Fitting a minibinder to a SnoaL-like domain-containing protein

How does a binder grip a surface where small nonpolar side chains lie among long, charged ones? This site on a SnoaL-like domain-containing protein offers a helical stretch of alanine, leucine and proline, bordered by arginines and glutamates. Covering nonpolar surface is generally favorable, but charged groups that lose their water need new partners.

The target sequence is: MGTPVAAVRKVTAEDYVDILSFYARQMHLLDGLRLEEYADTFTPDGVVDHAHRGERVAGREAMLASMRAALPRYRGVVVRHWFDHLVIEPSGDGWQVTYYSLVTRTDAAGKVEFEPTFTVRDELVRDADGRIRTRSRVIHRDKPDA

The starting binder, 87 residues long, is: MKKVYLEEDEYKLKPGSKLILFMLIIEDKEKKEYGQIILFINKGKPKLIIKKYDPDGDDYASIDLKKEEIEEVKKILIELIKELRAQ

The predicted pose of the binder on its target:
């Protein structure tokens, strides 16, 4: 068995924990409607592609506009985004993360309902200051073939 | 059952830059249906956007607008909701 040469990139346990912590923080910002801070977790040119409906939102300003347009939909409910089943692979200098997204809504009576589930693929990068940011997010609604 | 209403929002992004939103919203909480028509203005690049959410699907369409078209579209949306409420 040969001596390994440095610079072979692997997904480490620390990477996994960092990415989990990143998503937890990112969704707390979104669910708390801290929209500027949420947008700042993306790269400046970050993209959210709602592939299931053909809506591509590119850049932080467009992202903020899209999210503020969605605010009336959140009125009177508590929304939680649950990301899980992360499959993390190296991608360039960052990672590709594939995961399931579940969204719950809780109304004033305490009734919990589900939105449709999604399968999501993200490209994550670590920027020069060491922070993880989302460069792209592609969202597919889970729907069986007809 | 369905609620039809208008919303306006103005959000300051940073000094000298802002988002202006004018939205017609249709909502039926019992059927879990939600739709929006959005007049969106960002740095002089306005758009008209239509979104639909329901248990069976999401739909989206957009058209870029010129500045002079903004007031015409807004006027039409306001008149439409007046007609809907009168019935």
């Amino acid at each position: 068995m040969g001596t390994p040469v440095a610079a072979v990139r692997k997904v480490t346990a620390e990477d996994y924990v960092d990415i989990l912590s990143f998503y937890a923080r990112q969704m707390h910002l979104l669910d708390g409607l801290r929209l500027e801070e949420y947008a700042d977790t993306f790269t400046p040119d970050g993209v959210v592609d709602h592939a299931h409906r053909g809506e591509r939102v590119a850049g932080r300003e467009a992202m903020l506009a899209s999210m503020r347009a969605a605010l009336p939909r959140y009125r009177g409910v508590v929304v939680r985004h649950w990301f899980d089943h992360l499959v993390i692979e190296p991608s360039g200098d960052g990672w590709q993360v594939t995961y399931y997204s579940l969204v719950t809504r809780t109304d004033a009576a305490g009734k919990v309902e589900f939105e449709p589930t999604f399968t999501v693929r993200d490209e994550l990068v670590r920027d020069a200051d060491g922070r993880i940011r989302t460069r792209s997010r592609v969202i597919h609604r889970d729907k069986p073939d007809a | 059952m369905k609620k039809v209403y208008l919303e306006e929002d103005e959000y300051k992004l940073k000094p000298g830059s802002k988002l202006i939103l004018f939205m017609l919203i249709i909502e039926d909480k019992e059927k879990k249906e939600y739709g929006q028509i959005i007049l969106f203005i960002n740095k002089g690049k306005p758009k008209l956007i239509i979104k639909k959410y329901d248990p069976d699907g999401d739909d989206y369409a957009s058209i870029d607008l010129k500045k002079e078209e903004i007031e015409e579209v807004k006027k039409i949306l306001i008149e439409l909701i007046k007609e809907l409420r009168a019935q």

The binder faces the site with five strands and their loops. Each trial makes a pair of swaps in the parent, meaning the best design so far, and is compared with it. All structures and all shifts in binding described here come from computation, and none has been checked by experiment.

Trial 1. What does F40Q/D59S do to the starting design?

Result: The variant is predicted to bind far better and becomes the parent. On binder strand 3, Phe40 rests against the target's Ala65, which the smaller, polar Gln40 only grazes. Binder position 59 has little contact before or after. Elsewhere, the binder's Leu19, Lys43 and Lys51 gain contacts with the target's Arg68, Glu61 and Ser66, respectively, while strand 1 loses some. Removing the bulky ring may let the sheet settle differently, though neither swap is tested alone.

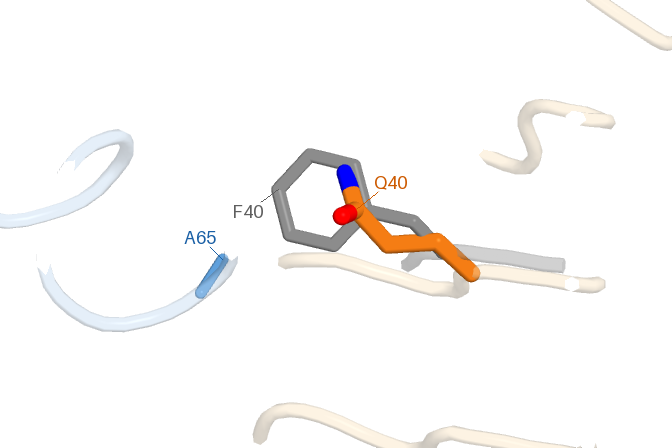
F40Q beside target Ala65, with the old side chain gray, the new one orange and the target's residues blue. Each close-up shows one of several predicted models, with close polar atoms joined by dashes; the description keeps to bonds found in a majority of the models.

Trial 2. How does K51H/D58Y fare?

Result: Predicted binding is far worse. In the parent, Lys51 on strand 4 and Asp58 on strand 5 form salt bridges with the target's Glu55 and Arg141, respectively. A mostly neutral histidine and a tyrosine would probably give up both, but the variant cannot be placed reliably on the target.

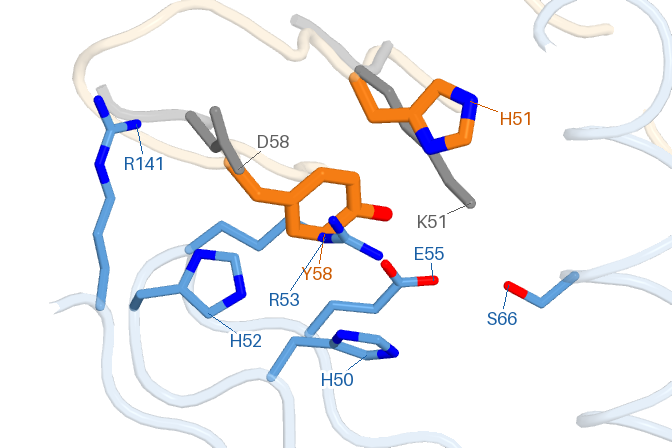
K51H/D58Y overlaid on the parent's pose, near target His52, Arg53, Glu55, Ser66 and Arg141.

Trial 3. What follows from P15D/D54S?

Result: This design is predicted to bind better, and both swaps carry forward. The contacts do not explain why. Binder position 54 keeps its backbone hydrogen bond to the target's Arg141, while the new Asp15, in a binder loop, sits near the like charge of the target's Glu61.

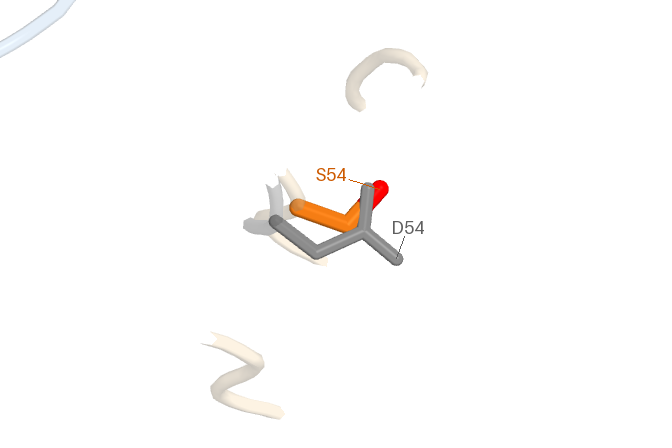
D54S, with no target residue near enough to be drawn.

Trial 4. What about Y34D/Y60K?

Result: The pair is predicted to bind far worse, with no dependable bound arrangement. The parent's Tyr34, on strand 3, lies against the target's Arg73, and its Tyr60, on strand 5, covers the target's Arg53 and Glu55. Aromatic rings offer these long side chains a broad face, which charged replacements probably cannot supply.

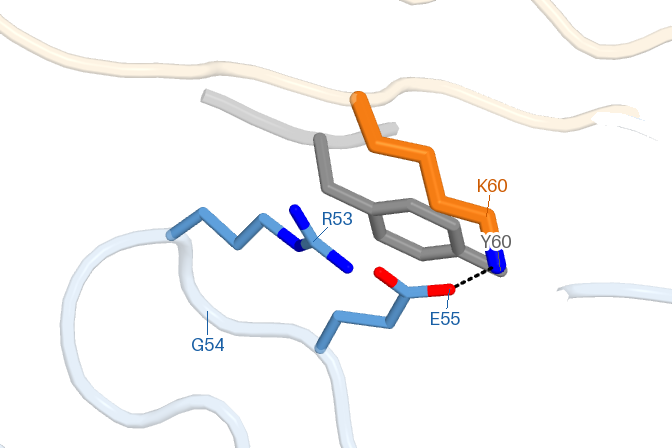
Y60K with target Arg53, Gly54 and Glu55.

Trial 5. How does S54D/D58W compare with the parent?

Result: It is predicted to bind worse. The binder's Trp58 reaches additional target residues, Pro116 and Phe118, but gives up aspartate's salt bridge to the target's Arg141. Binder position 54 also loses its backbone hydrogen bond to that arginine. The added packing apparently does not repay the lost polar contacts.

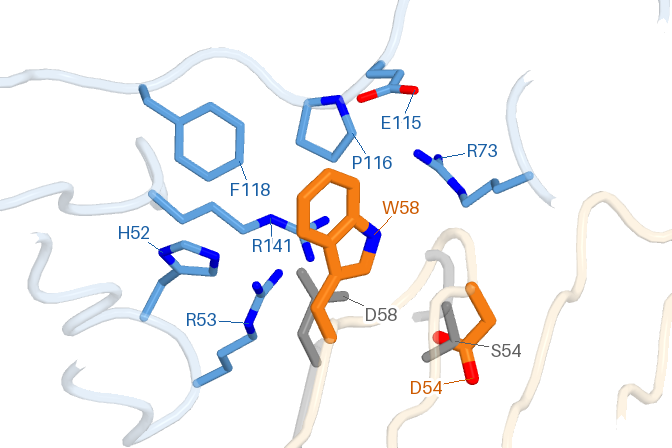
S54D/D58W among target His52, Arg53, Pro116, Phe118 and Arg141.

Trial 6. What happens with D56S/Y60L?

Result: The prediction is for worse binding. Binder loop position 56 keeps its backbone hydrogen bond to the target's Lys143. The binder's Leu60 preserves a backbone hydrogen bond with the target's Arg53 but no longer packs against that residue, suggesting that leucine is an incomplete substitute for the ring.

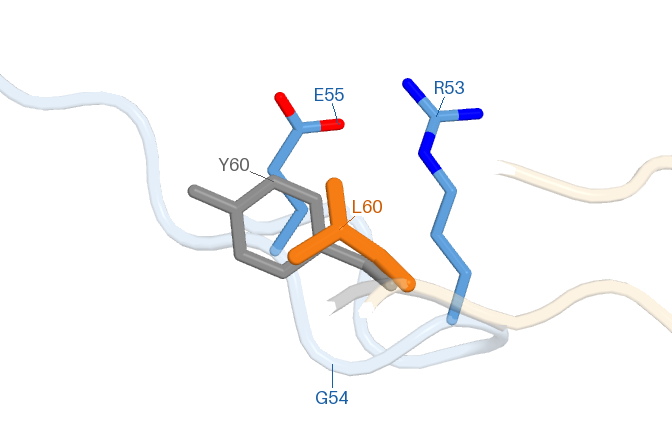
Y60L beside target Arg53, Gly54 and Glu55.

Trial 7. Where does Y34P/K43V lead?

Result: Binding is predicted to be far worse, and the new contacts are uncertain. The binder loses both the ring that meets the target's Arg73 and the loop lysine that pairs with the target's Glu61. Proline, lacking a backbone amide hydrogen, may also disturb strand 3.

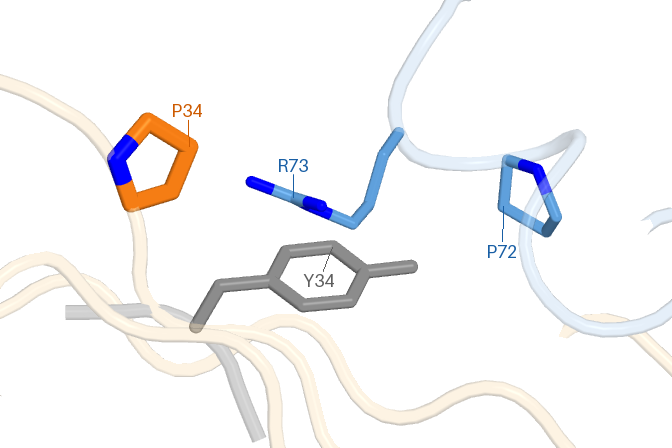
Y34P overlaid on the parent's pose, with target Pro72 and Arg73.

Trial 8. What is the effect of L21G/Y53R?

Result: The variant is predicted to bind far worse and yields no trustworthy complex. Glycine removes the strand 2 side chain that covers the target's Arg68 and Ala69. On strand 4, the binder's Tyr53 lies against the target's Arg53 and Arg73, so an arginine in its place may be repelled.

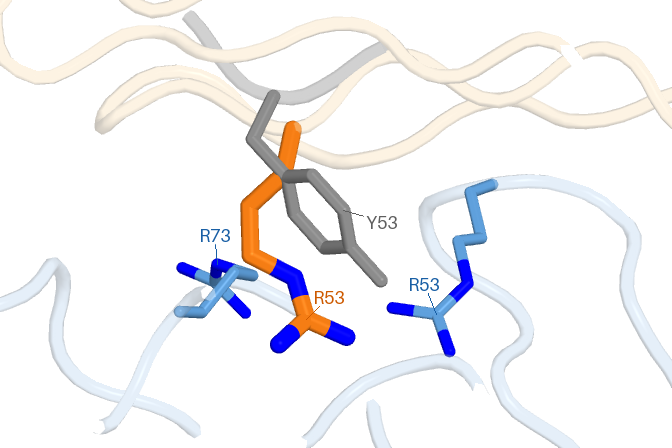
The binder's Y53R overlaid on the parent's pose, with target Arg53 and Arg73.

Trial 9. What does E7I/N42I change?

Result: Predicted to bind better, this design becomes the parent. On binder strand 1, Ile7 trades glutamate's salt bridge with the target's Arg75 for packing against the target's Pro72. On strand 3, Ile42 sits against the target's Glu61 and Ala65, which asparagine hardly reaches. The binder's Tyr5 also takes up contact with the target's Arg75. Fuller nonpolar coverage of the helix is a plausible reason, although the two swaps cannot be credited separately.

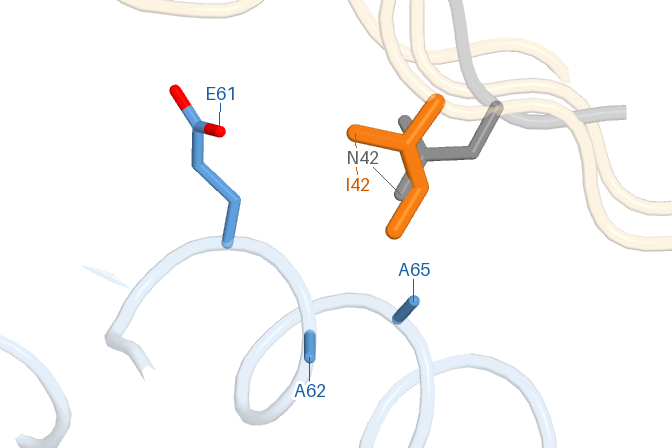
N42I with target Glu61, Ala62 and Ala65.

Trial 10. How does the binder respond to I38L/K51R?

Result: Predicted binding is about the same, so the parent stays. On binder strand 3, leucine at 38 only brushes the target's Ala69, as isoleucine does. The binder's Arg51 keeps lysine's salt bridge to the target's Glu55, consistent with either positive side chain serving here.

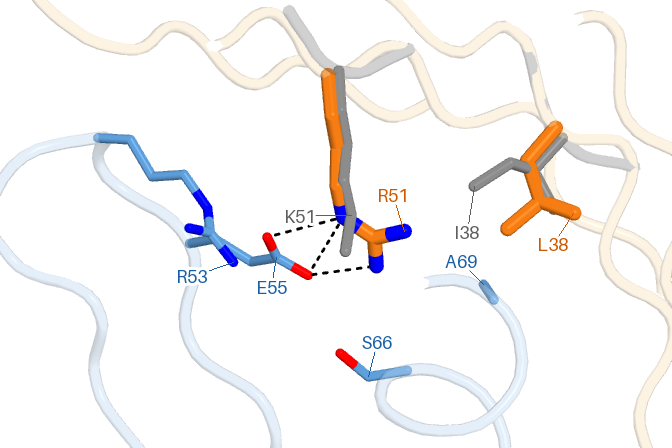
I38L/K51R near target Arg53, Glu55, Ser66 and Ala69.

Trial 11. What comes of I25Y/I42M?

Result: The variant is predicted to bind about as well as the parent and is not kept. On binder strand 2, Tyr25 retains contact with the target's Pro72 and adds its neighbor Arg73. The binder's Met42 still meets the target's Glu61 but no longer its Ala65. Gains and losses may cancel.

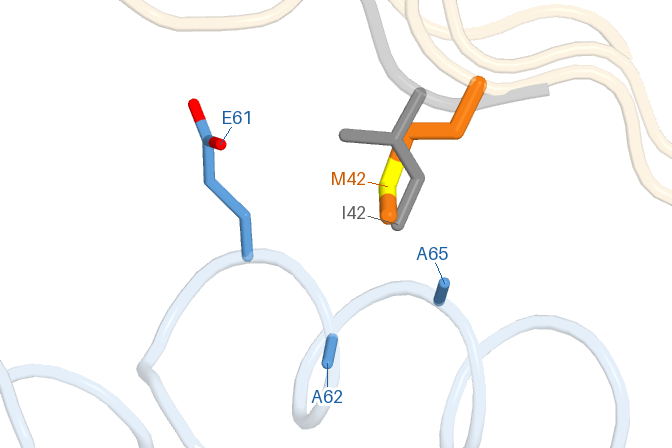
I42M beside target Glu61, Ala62 and Ala65.

Trial 12. How does L21F/Y34D turn out?

Result: It is predicted to bind far worse. The binder's Phe21 keeps leucine's contacts and adds the target's Ala65. Its Asp34 forms a salt bridge with the target's Arg73, replacing tyrosine's packing and hydrogen bond to that residue's backbone. With trials 4 and 7, this suggests that Tyr34 supplies something an opposite charge cannot, though Phe21 may share the blame.

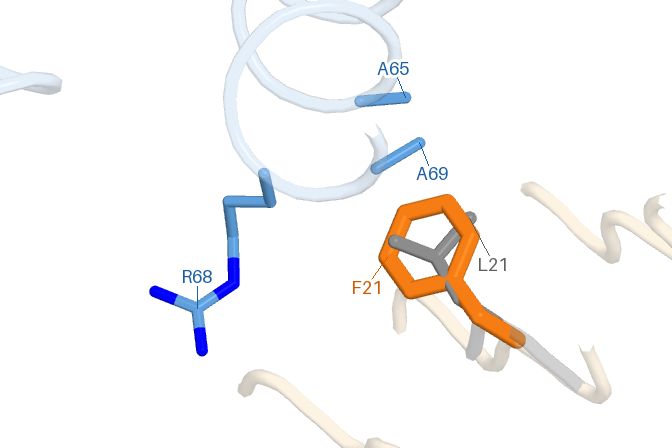
L21F with target Ala65, Arg68 and Ala69.

Trial 13. What if the swaps are D9V/L13R?

Result: Far worse binding is predicted, without a reliable placement. Both swaps lie on binder strand 1. Valine cannot keep Asp9's salt bridge to the target's Arg68. Arginine might in principle pair with the target's Glu61, where the binder's Leu13 rests, but the target's Arg60 is also nearby and may oppose it.

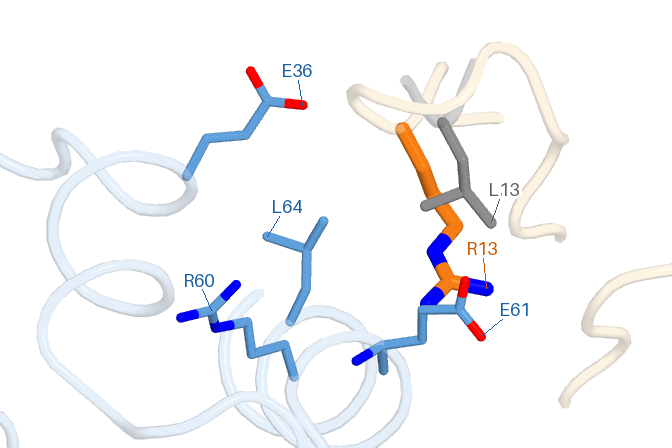
L13R overlaid on the parent's pose, near target Glu36, Arg60, Glu61 and Leu64.

Trial 14. What does Q36W/D58Q bring?

Result: This pair is predicted to bind worse. On binder strand 3, Trp36 keeps a hydrogen bond to the backbone of the target's Ala69 and reaches its Arg73, but the binder's Tyr34 loses its hydrogen bond there. The binder's Gln58 hydrogen-bonds to the target's His52 and Arg53 in place of a salt bridge to the latter. The missing negative charge may contribute.

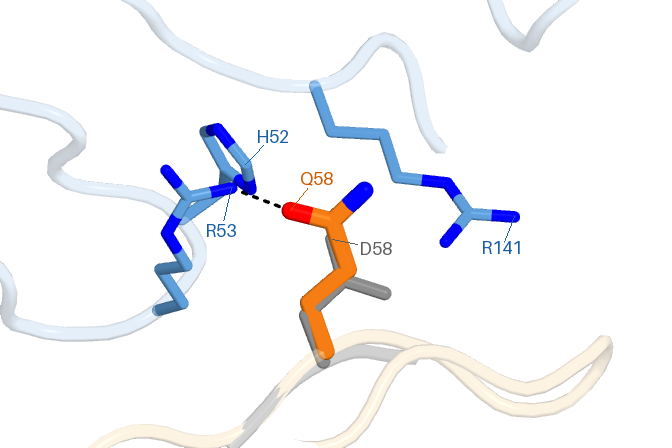
D58Q with target His52, Arg53 and Arg141.

Trial 15. How does Y53R/Y60D compare?

Result: Binding is predicted to be worse. Both new side chains still touch the tyrosines' partners, but the arginine at binder position 53 now sits by the target's Arg53 and Arg73. The binder's Asp60 gains a salt bridge to the target's Arg53 while approaching its negative Glu55. Repulsion and the loss of both rings probably outweigh the new pairing.

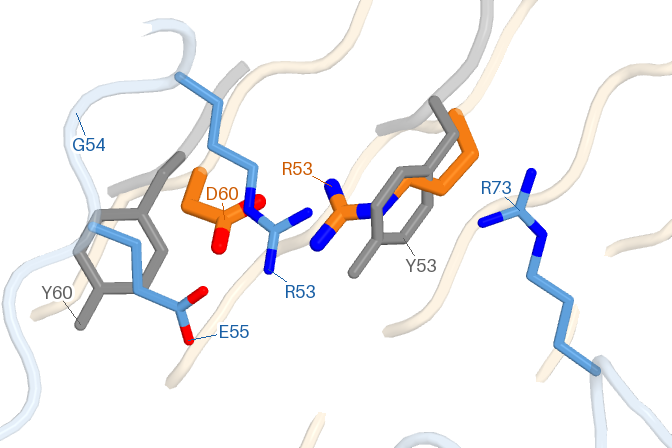
The binder's Y53R/Y60D among target Arg53, Gly54, Glu55 and Arg73.

Trial 16. What happens with L13K/L19E?

Result: The design is predicted to bind far worse, and its position on the target is unresolved. The parent's Leu13 leans on the target's Glu61, while its Leu19, on strand 2, covers the target's Leu64 and Ala65. Burying charge against this partly nonpolar stretch is likely to be costly.

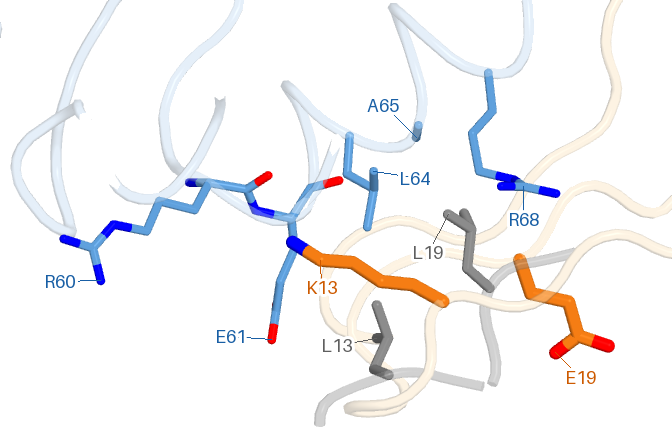
L13K/L19E overlaid on the parent's pose, with target Arg60, Glu61, Leu64, Ala65 and Arg68.

Trial 17. What is the effect of Y11W/P55D?

Result: Predicted binding is essentially unchanged, and the parent remains. On binder strand 1, Trp11 reproduces tyrosine's hydrogen bond to the target's Glu36 and its packing against the target's Glu36 and Arg68, so either ring seems suitable. Binder loop position 55 loses its backbone hydrogen bond to the target's Arg141, with no evident net cost.

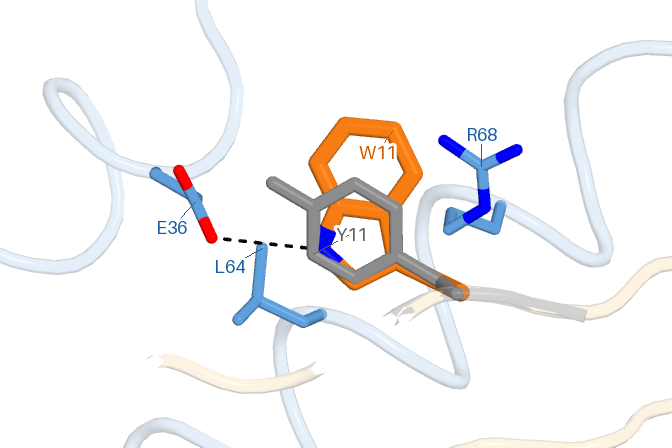
Y11W beside target Glu36, Leu64 and Arg68.

Trial 18. How does Y11A/D58Y fare?

Result: The variant is predicted to bind worse. The binder's Ala11 still touches the target's Arg68 but loses hold of its Glu36. The binder's Tyr58 gains a hydrogen bond to the target's Glu55 and forfeits the salt bridge to the target's Arg53. Either loss could account for the decline.

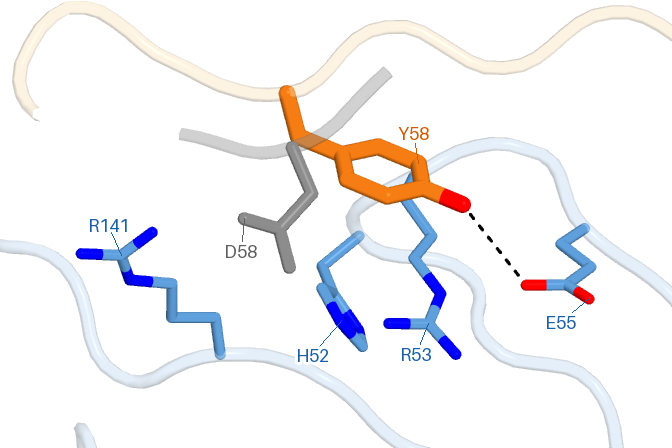
D58Y with target His52, Arg53, Glu55 and Arg141.

Which design ranks highest overall? It is the one from trial 9, which carries E7I/P15D/F40Q/N42I/D54S/D59S. It is predicted to bind far better than the start, and its interface is modelled with confidence.

Its sequence is: MKKVYLIEDEYKLKDGSKLILFMLIIEDKEKKEYGQIILQIIKGKPKLIIKKYSPDGDSYASIDLKKEEIEEVKKILIELIKELRAQ

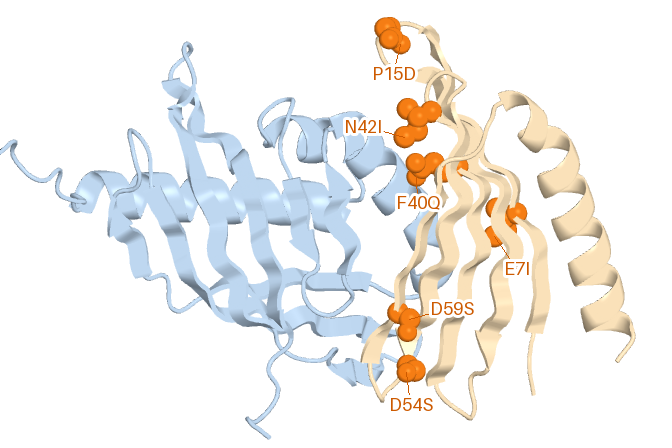
The whole final complex, with the target pale blue, the binder pale orange and side chains that differ from the start as orange spheres.

What does this target want from a binder? Because the swaps come in pairs, preferences at single positions are inferences. Along the target's helix from Glu61 to Pro72, the predictions favor medium-sized nonpolar side chains, supplied by the binder's Ile7, Leu13, Leu19, Leu21, Met23, Ile25 and Ile42, with glutamine rather than phenylalanine at binder position 40. Against the target's Arg53 and Arg73, they favor tyrosines at binder positions 34, 53 and 60. Binder position 11 suits a ring that can donate a hydrogen bond, either tyrosine or tryptophan.

Around this packing, the predictions favor keeping the established charge pairs: binder Asp9 with target Arg68, binder Lys43 with target Glu61, lysine or arginine at binder position 51 with target Glu55, and binder Asp58 with target Arg53 or Arg141. They disfavor neutralizing the binder's Asp58, putting charge in place of its Leu13 or Leu19, and trading the tyrosines at 34, 53 or 60 for charged residues, even where a new salt bridge can form.